Side-chain replacements in a minibinder against a Paenibacillaceae glyoxalase-family protein

Target, a glyoxalase/bleomycin resistance protein/dioxygenase from Paenibacillaceae: MNEQPQGQEASKPSSPIKSKIGSVFVPVKDIERARSWYCKVLGLNEADCEILFGHLCPLPMEGTGILLDMMPMWGGDKPGGPPSIETPAFMLMTGNLQGSFDYLKELGAEFVTEIENNHWFVVKDPDGNKLMICGERE

Starting design, an 85-residue minibinder: SEQEELEAIVARDYGEEALSALRYLLREAAKAAKRLRANPDDEDDKKENDKIEYGLVILIMDAHQEGKSFTPAQIRLLLRVARSQ

Backbone model:
């Protein structure tokens, strides 16, 4: 009979990193334009979305927040600004999928997809970042 | 002073861990500001300043996630204190 060390965990790795997203950083080329667009999309008041240091704008969201970020530390200070997120980066939730689609169409958003699986669609923000809008289960 | 006012607000409304983080960031901001005044175009000094700015914005975002959002007036006070370094 082989003896094994007592207390060895076999089923999952131990990590000091929490399984929780703290914030999502969204690269933007024009911080005021980005704030305006995200406030319209998320129903936020611009007066609650202060631009910090000329290039950072935290959005006061439920749960995980977005930081709009001109990325000067990461190459955003070069001509053309920071690179966009070329794949869907994160998922924003809605209780009214068709209404959200129609609203973003009225705002003139650029759509990457139609409504897919009666469940989600993807749009671009003004800086070309791809965002998924996803319907909640009721 | 405005710094004492900010620290009192943070201690009262956001807790001792937030106050400790603020004090650390303000000390580092003073060091970074001094280096940038001496060498305004130095890329390493700009990057260190950017790291401090991340620290300050993260402090604000952490408070919001805990249901204790900084008011616009408090954010403007924070900006004035940070700029005065």
């Amino acid at each position: 009979m082989n003896e094994q060390p007592q207390g060895q965990e076999a089923s999952k790795p131990s990590s000091p990193i929490k399984s929780k997203i703290g914030s999502v950083f969204v690269p933007v080329k024009d911080i005021e334009r980005a704030r305006s667009w995200y406030c319209k999309v998320l129903g936020l008041n611009e007066a609650d979305c202060e631009i910090l240091f000329g290039h950072l704008c935290p959005l006061p969201m439920e749960g995980t927040g977005i930081l709009l970020d001109m990325m000067p530390m990461w190459g955003g200070d070069k001509p053309g600004g920071p690179p966009s997120i070329e794949t869907p980066a994160f998922m924003l939730m809605t209780g009214n999928l068709q209404g959200s689609f129609d609203y973003l169409k009225e705002l003139g958003a650029e759509f990457v997809t139609e409504i897919e699986n009666n469940h989600w669609f993807v749009v671009k923000d003004p800086d070309g970042n791809k965002l998924m809008i996803c319907g909640e289960r009721e | 002073s405005e710094q004492e006012e900010l620290e009192a607000i943070v201690a009262r409304d956001y807790g001792e861990e937030a106050l400790s983080a603020l004090r650390y960031l303000l000390r580092e901001a003073a060091k970074a500001a001094k280096r940038l005044r001496a060498n305004p175009d130095d890329e390493d000094d700009k990057k260190e300043n950017d790291k401090i700015e991340y620290g300050l914005v993260i402090l604000i975002m952490d408070a919001h996630q805990e249901g204790k959002s900084f008011t616009p007036a408090q954010i403007r006070l924070l900006l004035r204190v940070a700029r005065s370094q």

The site on the target consists mainly of strands and their neighbouring loops. The strands present a hydrophobic surface made of F25, L56, P58 and L67, together with the acidic D69. The loops supply further nonpolar side chains in L52, F53, P60 and M73, and polar ones in E50 and H55. The starting binder lays helix 3 across this surface, while helix 4 meets the target loop that carries E50, L52 and F53. All structures and effects on binding described here are computed predictions, not measurements.

Variant 1. The Y54L variant's affinity for the target is estimated to be lower than that of the starting design. Binder Y54, on helix 3, rests against target F25, L67, D69, M73 and W74 and forms hydrogen bonds with D69 and W74. Leucine remains hydrophobic, but it is shorter and has neither the ring nor the hydroxyl group. No reliable bound arrangement is obtained, so the loss of packing and hydrogen bonding is an inference from the chemistry. Y54 is retained.

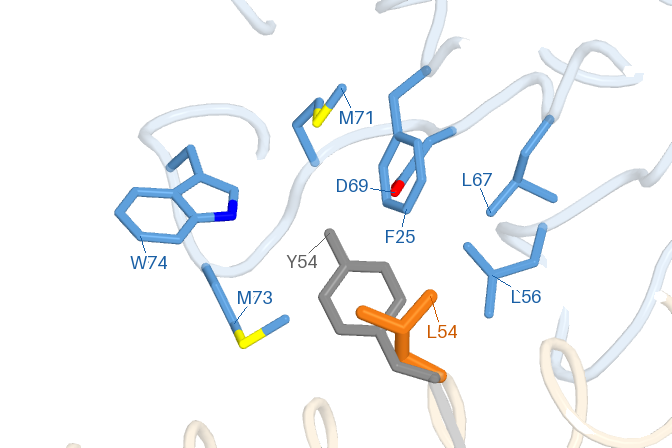
Binder replacement Y54L among target F25, L67, D69, M73 and W74, with the old side chain in gray, the new one in orange and target residues in blue. Only one of the repeated predictions is pictured each time, with dashes for its possible hydrogen bonds; the text goes by what most predictions agree on, which may be fewer bonds.

Variant 2. In comparison to the starting design, the binder carrying H64L shows a predicted loss of affinity. Binder H64, toward the end of helix 3, lies against target P60 and hydrogen-bonds to the backbone of target M61. The variant cannot be placed on the target with confidence. A leucine side chain offers nothing to exposed backbone groups, and its short, branched shape may also fit this loop poorly. The replacement is dropped.

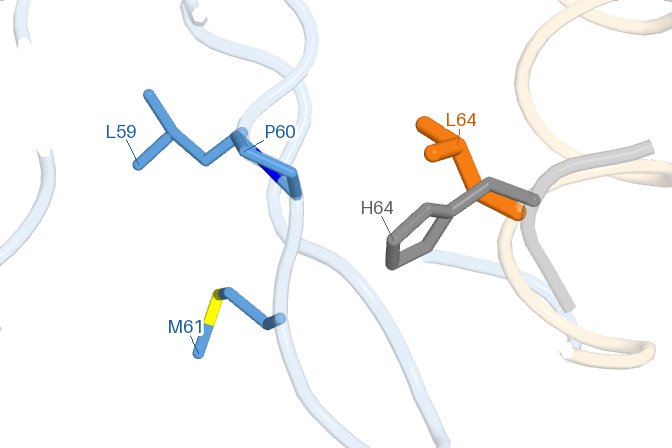
Binder replacement H64L beside target L59, P60 and M61.

Variant 3. If I60P is introduced, the starting design is expected to remain the better binder by a wide margin. Binder I60 makes only marginal contact with target L52, so the loss of that contact hardly explains so large an effect. Proline lacks the amide hydrogen needed within a helix and probably distorts helix 3, which carries most of the interface. The modelled complex is too uncertain to confirm this. I60 stays.

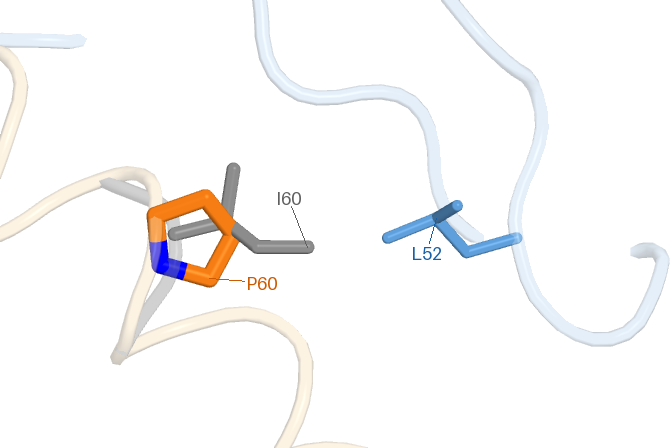
Binder replacement I60P near target L52.

Variant 4. The affinity of the L56R/V57Y variant is estimated to be far lower than that of the starting design. Both positions are on helix 3, where binder L56 leans on target F53 and binder V57 sits among target L52, L56, P58 and L67. Arginine brings a charge to a nonpolar contact, and tyrosine may be too bulky for the space that valine fills. No dependable complex emerges, and the effects of the two replacements cannot be separated. Neither is kept.

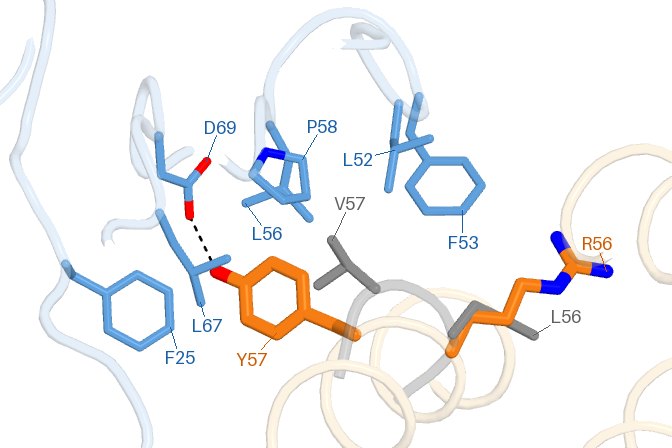
Binder replacements L56R/V57Y with target L52, F53, L56, P58 and L67.

Variant 5. Compared with the starting design, the binder carrying R76N shows essentially no change in predicted affinity. Binder R76, on helix 4, only grazes target E50, and asparagine does the same. Although arginine can pair with glutamate, the pairing appears to contribute little in this design. The starting design remains the best so far.

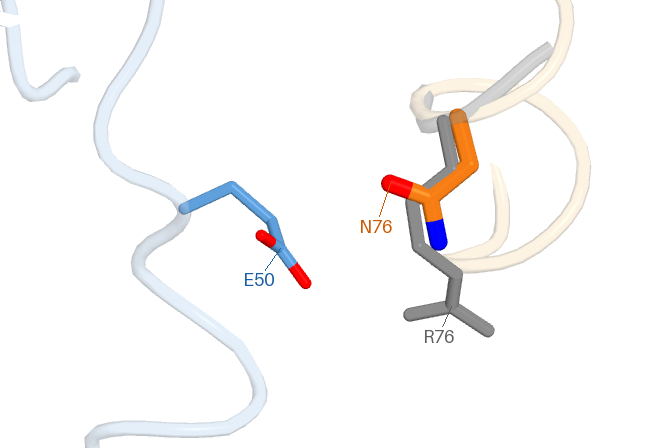
Binder replacement R76N near target E50.

Variant 6. With L79E in place, the starting design is predicted to be outperformed. Binder L79, on helix 4, contacts target L52 and F53. Glutamate preserves both contacts and adds a hydrogen bond to the backbone of F53. Other parts of helix 4 also engage: binder P72 and R76 now meet target E50, and binder A82 meets target F53. A plausible reading is that the methylene groups of glutamate maintain the packing while its carboxylate fastens the helix to the loop. L79E is carried forward in the new best design so far.

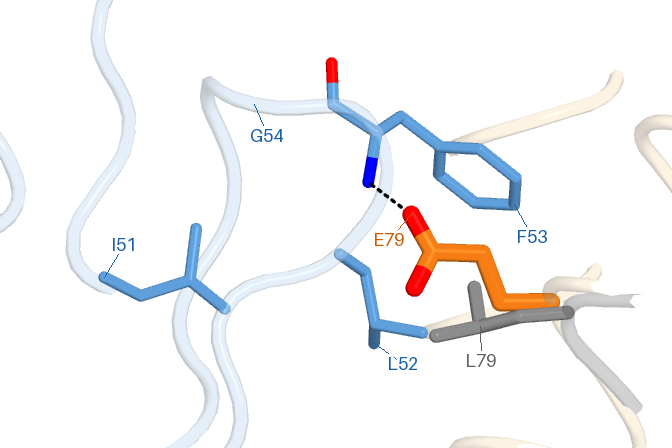
Binder replacement L79E beside target I51, L52, F53 and G54.

Variant 7. The V57S variant's affinity is estimated to be lower than that of the best design so far. Binder V57 touches target L52, L56, P58 and L67, whereas serine reaches only L67. Nearby packing shifts as well. Binder Y54 gains target L56 but no longer lies against D69, binder I60 gains target P58, and binder M61 loses target L67. A small polar side chain probably leaves this hydrophobic hollow underfilled, and the rearrangement does not appear to compensate. Valine is retained.

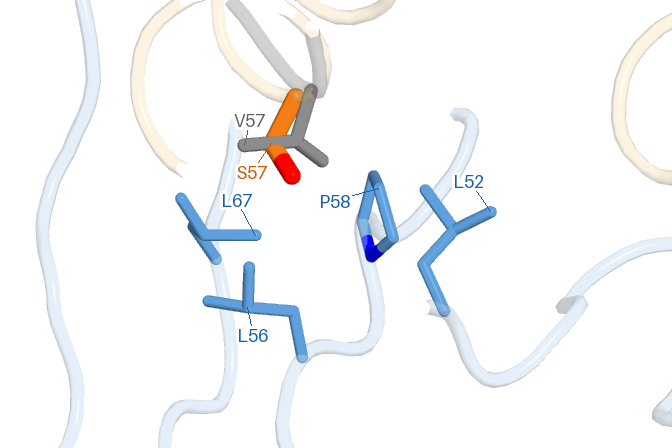
Binder replacement V57S among target L52, L56, P58 and L67.

Variant 8. Relative to the best design so far, the binder carrying K47R shows no appreciable change in computed affinity. Binder K47, early in helix 3, is by now only in slight contact with target M73. Arginine keeps the positive charge and settles more fully against that methionine, but the added contact at the edge of the site seems to matter little. K47 stays.

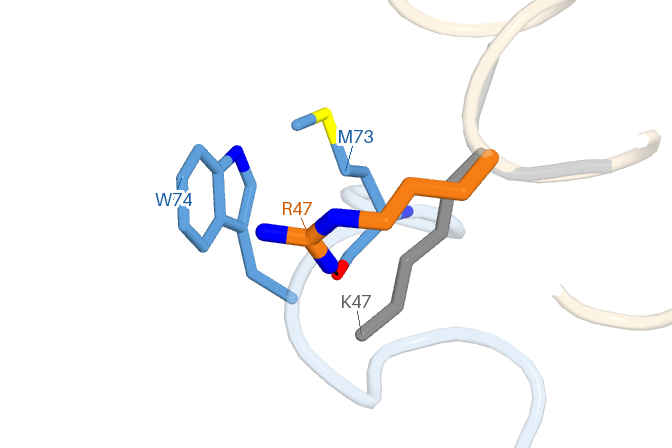
Binder replacement K47R near target M73 and W74.

Variant 9. If E53Y is made, the best design so far is expected to remain much the stronger binder. Binder E53, on helix 3, lies along target F53 and hydrogen-bonds to target H55. Tyrosine keeps the F53 contact but not the hydrogen bond. Packing is also lost between binder D50 and target M73, and between binder Y54 and target W74. The ring therefore seems both to remove a useful polar interaction and to unsettle its neighbours. It is not adopted.

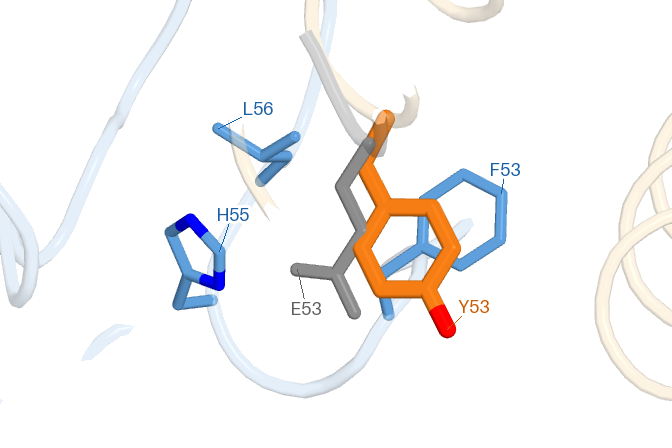
Binder replacement E53Y with target F53, H55 and L56.

Variant 10. The affinity of the E53F/R83K variant is estimated to be below that of the best design so far. Like tyrosine, phenylalanine at binder position 53 touches target F53 without bonding to H55. On helix 4, binder R83 only skims target F53 and G54, whereas lysine rests on F53. Elsewhere, binder D50 exchanges its contact with target M73 for a hydrogen bond to H55, and binder Y54 exchanges packing against target W74 for L56. Binder K47 gains target M73, and binder P72 loses target E50. Given the E53Y result, removal of the glutamate is the likelier cause, although this pair does not isolate it. Both replacements are dropped.

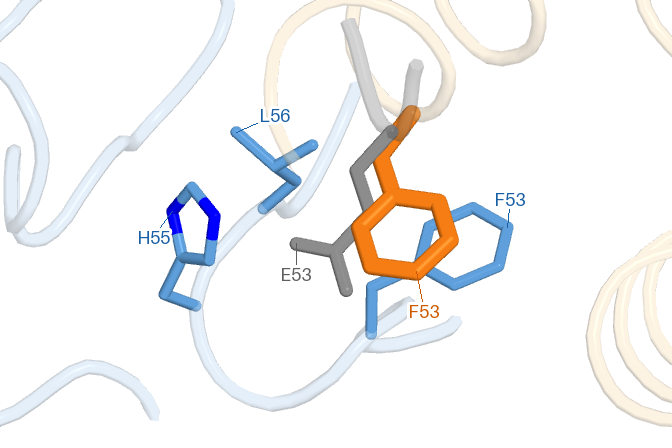
Binder replacement E53F with target F53, H55 and L56.

Variant 11. In comparison to the best design so far, the binder carrying Y54N shows a large predicted loss of affinity. Asparagine can form hydrogen bonds, but it is probably too short to reach target D69 and W74 as tyrosine does, and too polar to cover target F25, L67 and M73. No trustworthy binding geometry is found. Together with Y54L, the result suggests that this position needs a broad nonpolar face and a polar tip in the same side chain. Y54 is again retained.

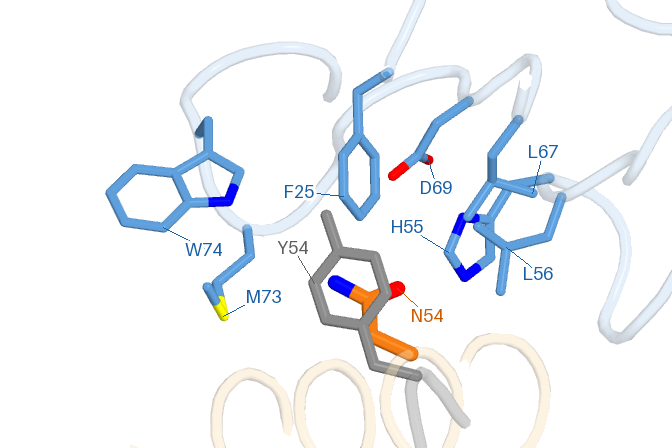
Binder replacement Y54N among target F25, L67, D69, M73 and W74.

Variant 12. With D50L/H64Y in place, the best design so far is predicted to be surpassed. The replacements lie toward opposite ends of the binding face of helix 3. Binder D50 contacts target M73, and leucine extends that contact to target P72. At binder position 64, tyrosine gives up the hydrogen bond to the target M61 backbone but spreads from target P60 onto P58 and L59. Binder K47 also meets target M73, and binder E43 is no longer close to the like-charged target D77. Wider nonpolar coverage is a reasonable explanation, though neither replacement can be credited alone. Both are carried forward with L79E.

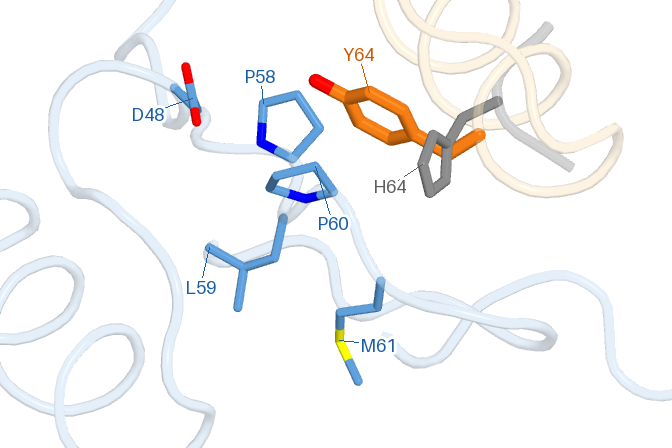
Binder replacement H64Y beside target P58, L59, P60 and M61.

Variant 13. The R83V variant's affinity is estimated to be close to that of the best design so far. Binder R83 has only a glancing contact with target F53 and G54, while valine sits against F53. A small hydrophobic side chain is compatible with that ring, yet the new contact brings no evident benefit, perhaps because it lies at the rim of the interface. R83 stays.

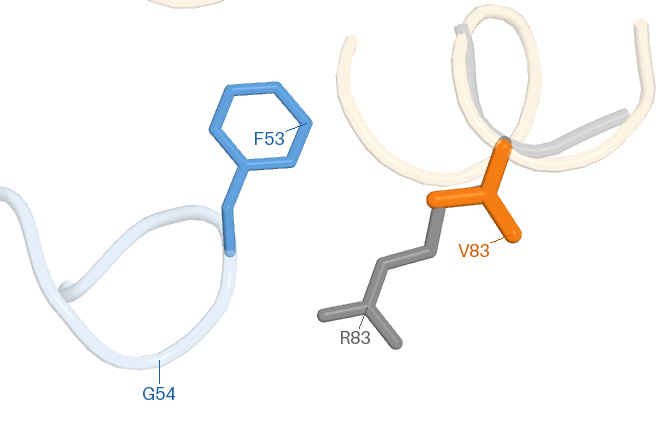
Binder replacement R83V near target F53 and G54.

Variant 14. Compared with the best design so far, the binder carrying L36A/Y64R shows about the same predicted affinity. Binder position 36, on helix 2, makes no persistent contact with the target as either leucine or alanine. At position 64, arginine keeps target P60, loses P58 and L59, and hydrogen-bonds to the backbone of target P60 and M61. Binder Y54 gains target M73 and loses L67, while binder K47 and M61 lose target M73 and S23, respectively. The new hydrogen bonds may offset the reduced packing. Neither replacement is adopted.

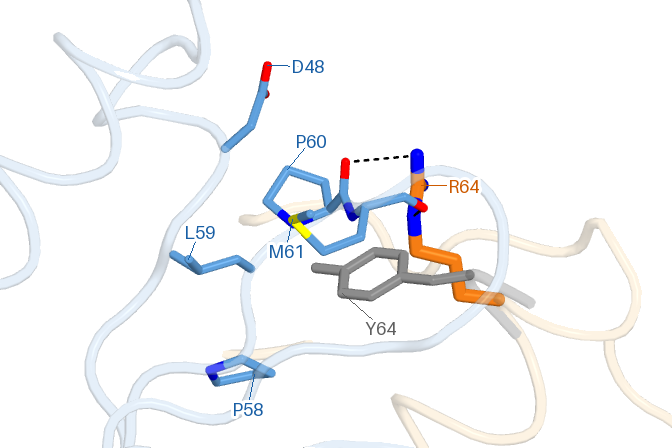
Binder replacement Y64R with target D48, P58, L59, P60 and M61.

Variant 15. If Y64R/R83K is introduced, the best design so far is expected to be roughly matched. Of the target residues covered by binder Y64, arginine again keeps only P60, this time without the backbone hydrogen bonds. Binder K83, much like the arginine it replaces, merely brushes target F53. The contacts do not explain why the reduced packing carries no clear cost, and they caution against crediting the hydrogen bonds in the preceding variant. Arginine at position 64 appears tolerated in both pairings, but Y64 and R83 are retained.

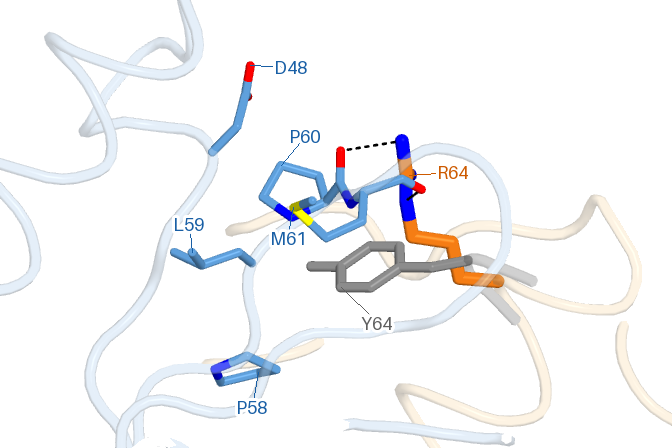
Binder replacement Y64R beside target P58, L59, P60 and M61.

Variant 16. The I58F variant's affinity is estimated to be higher than that of the best design so far. Binder I58, on helix 3, has no lasting contact with the target, whereas phenylalanine reaches target F25. Binder Y54 also gains target L56, and binder M61 loses target S23. The longer, aromatic side chain probably extends the hydrophobic interface by covering more of F25 alongside binder Y54. I58F is carried forward.

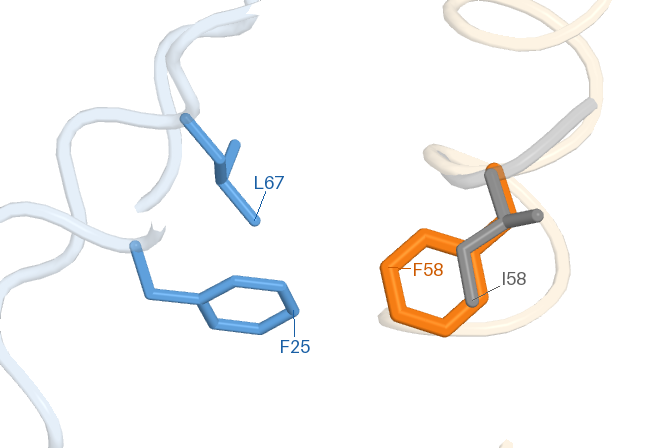
Binder replacement I58F near target F25 and L67.

The best design overall carries D50L/I58F/H64Y/L79E. It is predicted to bind far better than the starting design, and its interface is modelled with confidence.

Final design: SEQEELEAIVARDYGEEALSALRYLLREAAKAAKRLRANPDDEDDKKENLKIEYGLVFLIMDAYQEGKSFTPAQIRLLERVARSQ

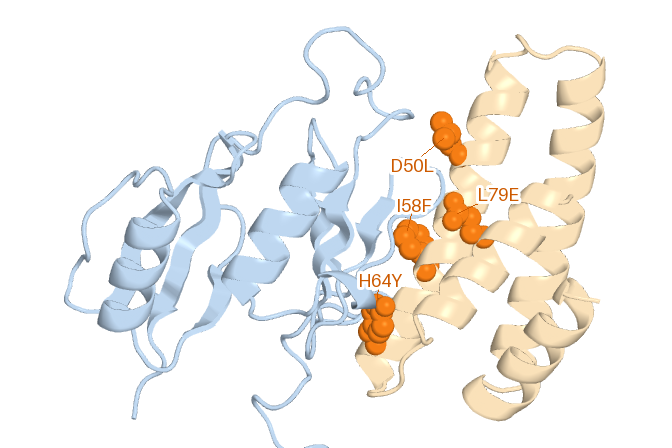
The whole final complex, with the target in pale blue, the binder in pale orange and the side chains that differ from the start as orange spheres.

The predictions favor a binder that covers the target's hydrophobic strands with one helix and places polar groups where the target offers partners. Binder positions 53, 54 and 57 are central. Position 54 is best served by tyrosine, which covers target F25 and L67 while hydrogen-bonding to D69 and W74. Position 57 suits a compact hydrophobic side chain such as valine, and position 53 a glutamate that can reach target H55. Phenylalanine at binder position 58 adds coverage of target F25. Binder M61 and Q65 continue the interface along the helix, although no alternatives to them are tested.

Around this centre, the predictions favor glutamate at binder position 79, where it combines packing with a hydrogen bond to the target F53 backbone. They also favor leucine at 50 together with tyrosine at 64, facing target P72 and M73 on one side and target P58 to P60 on the other. Arginine appears acceptable at 64, and the single replacements tested at 47, 76 and 83 make little difference. The changes to avoid are proline within helix 3, leucine or asparagine at 54, aromatic rings at 53, serine at 57, leucine at 64, and the charged, bulky combination L56R/V57Y.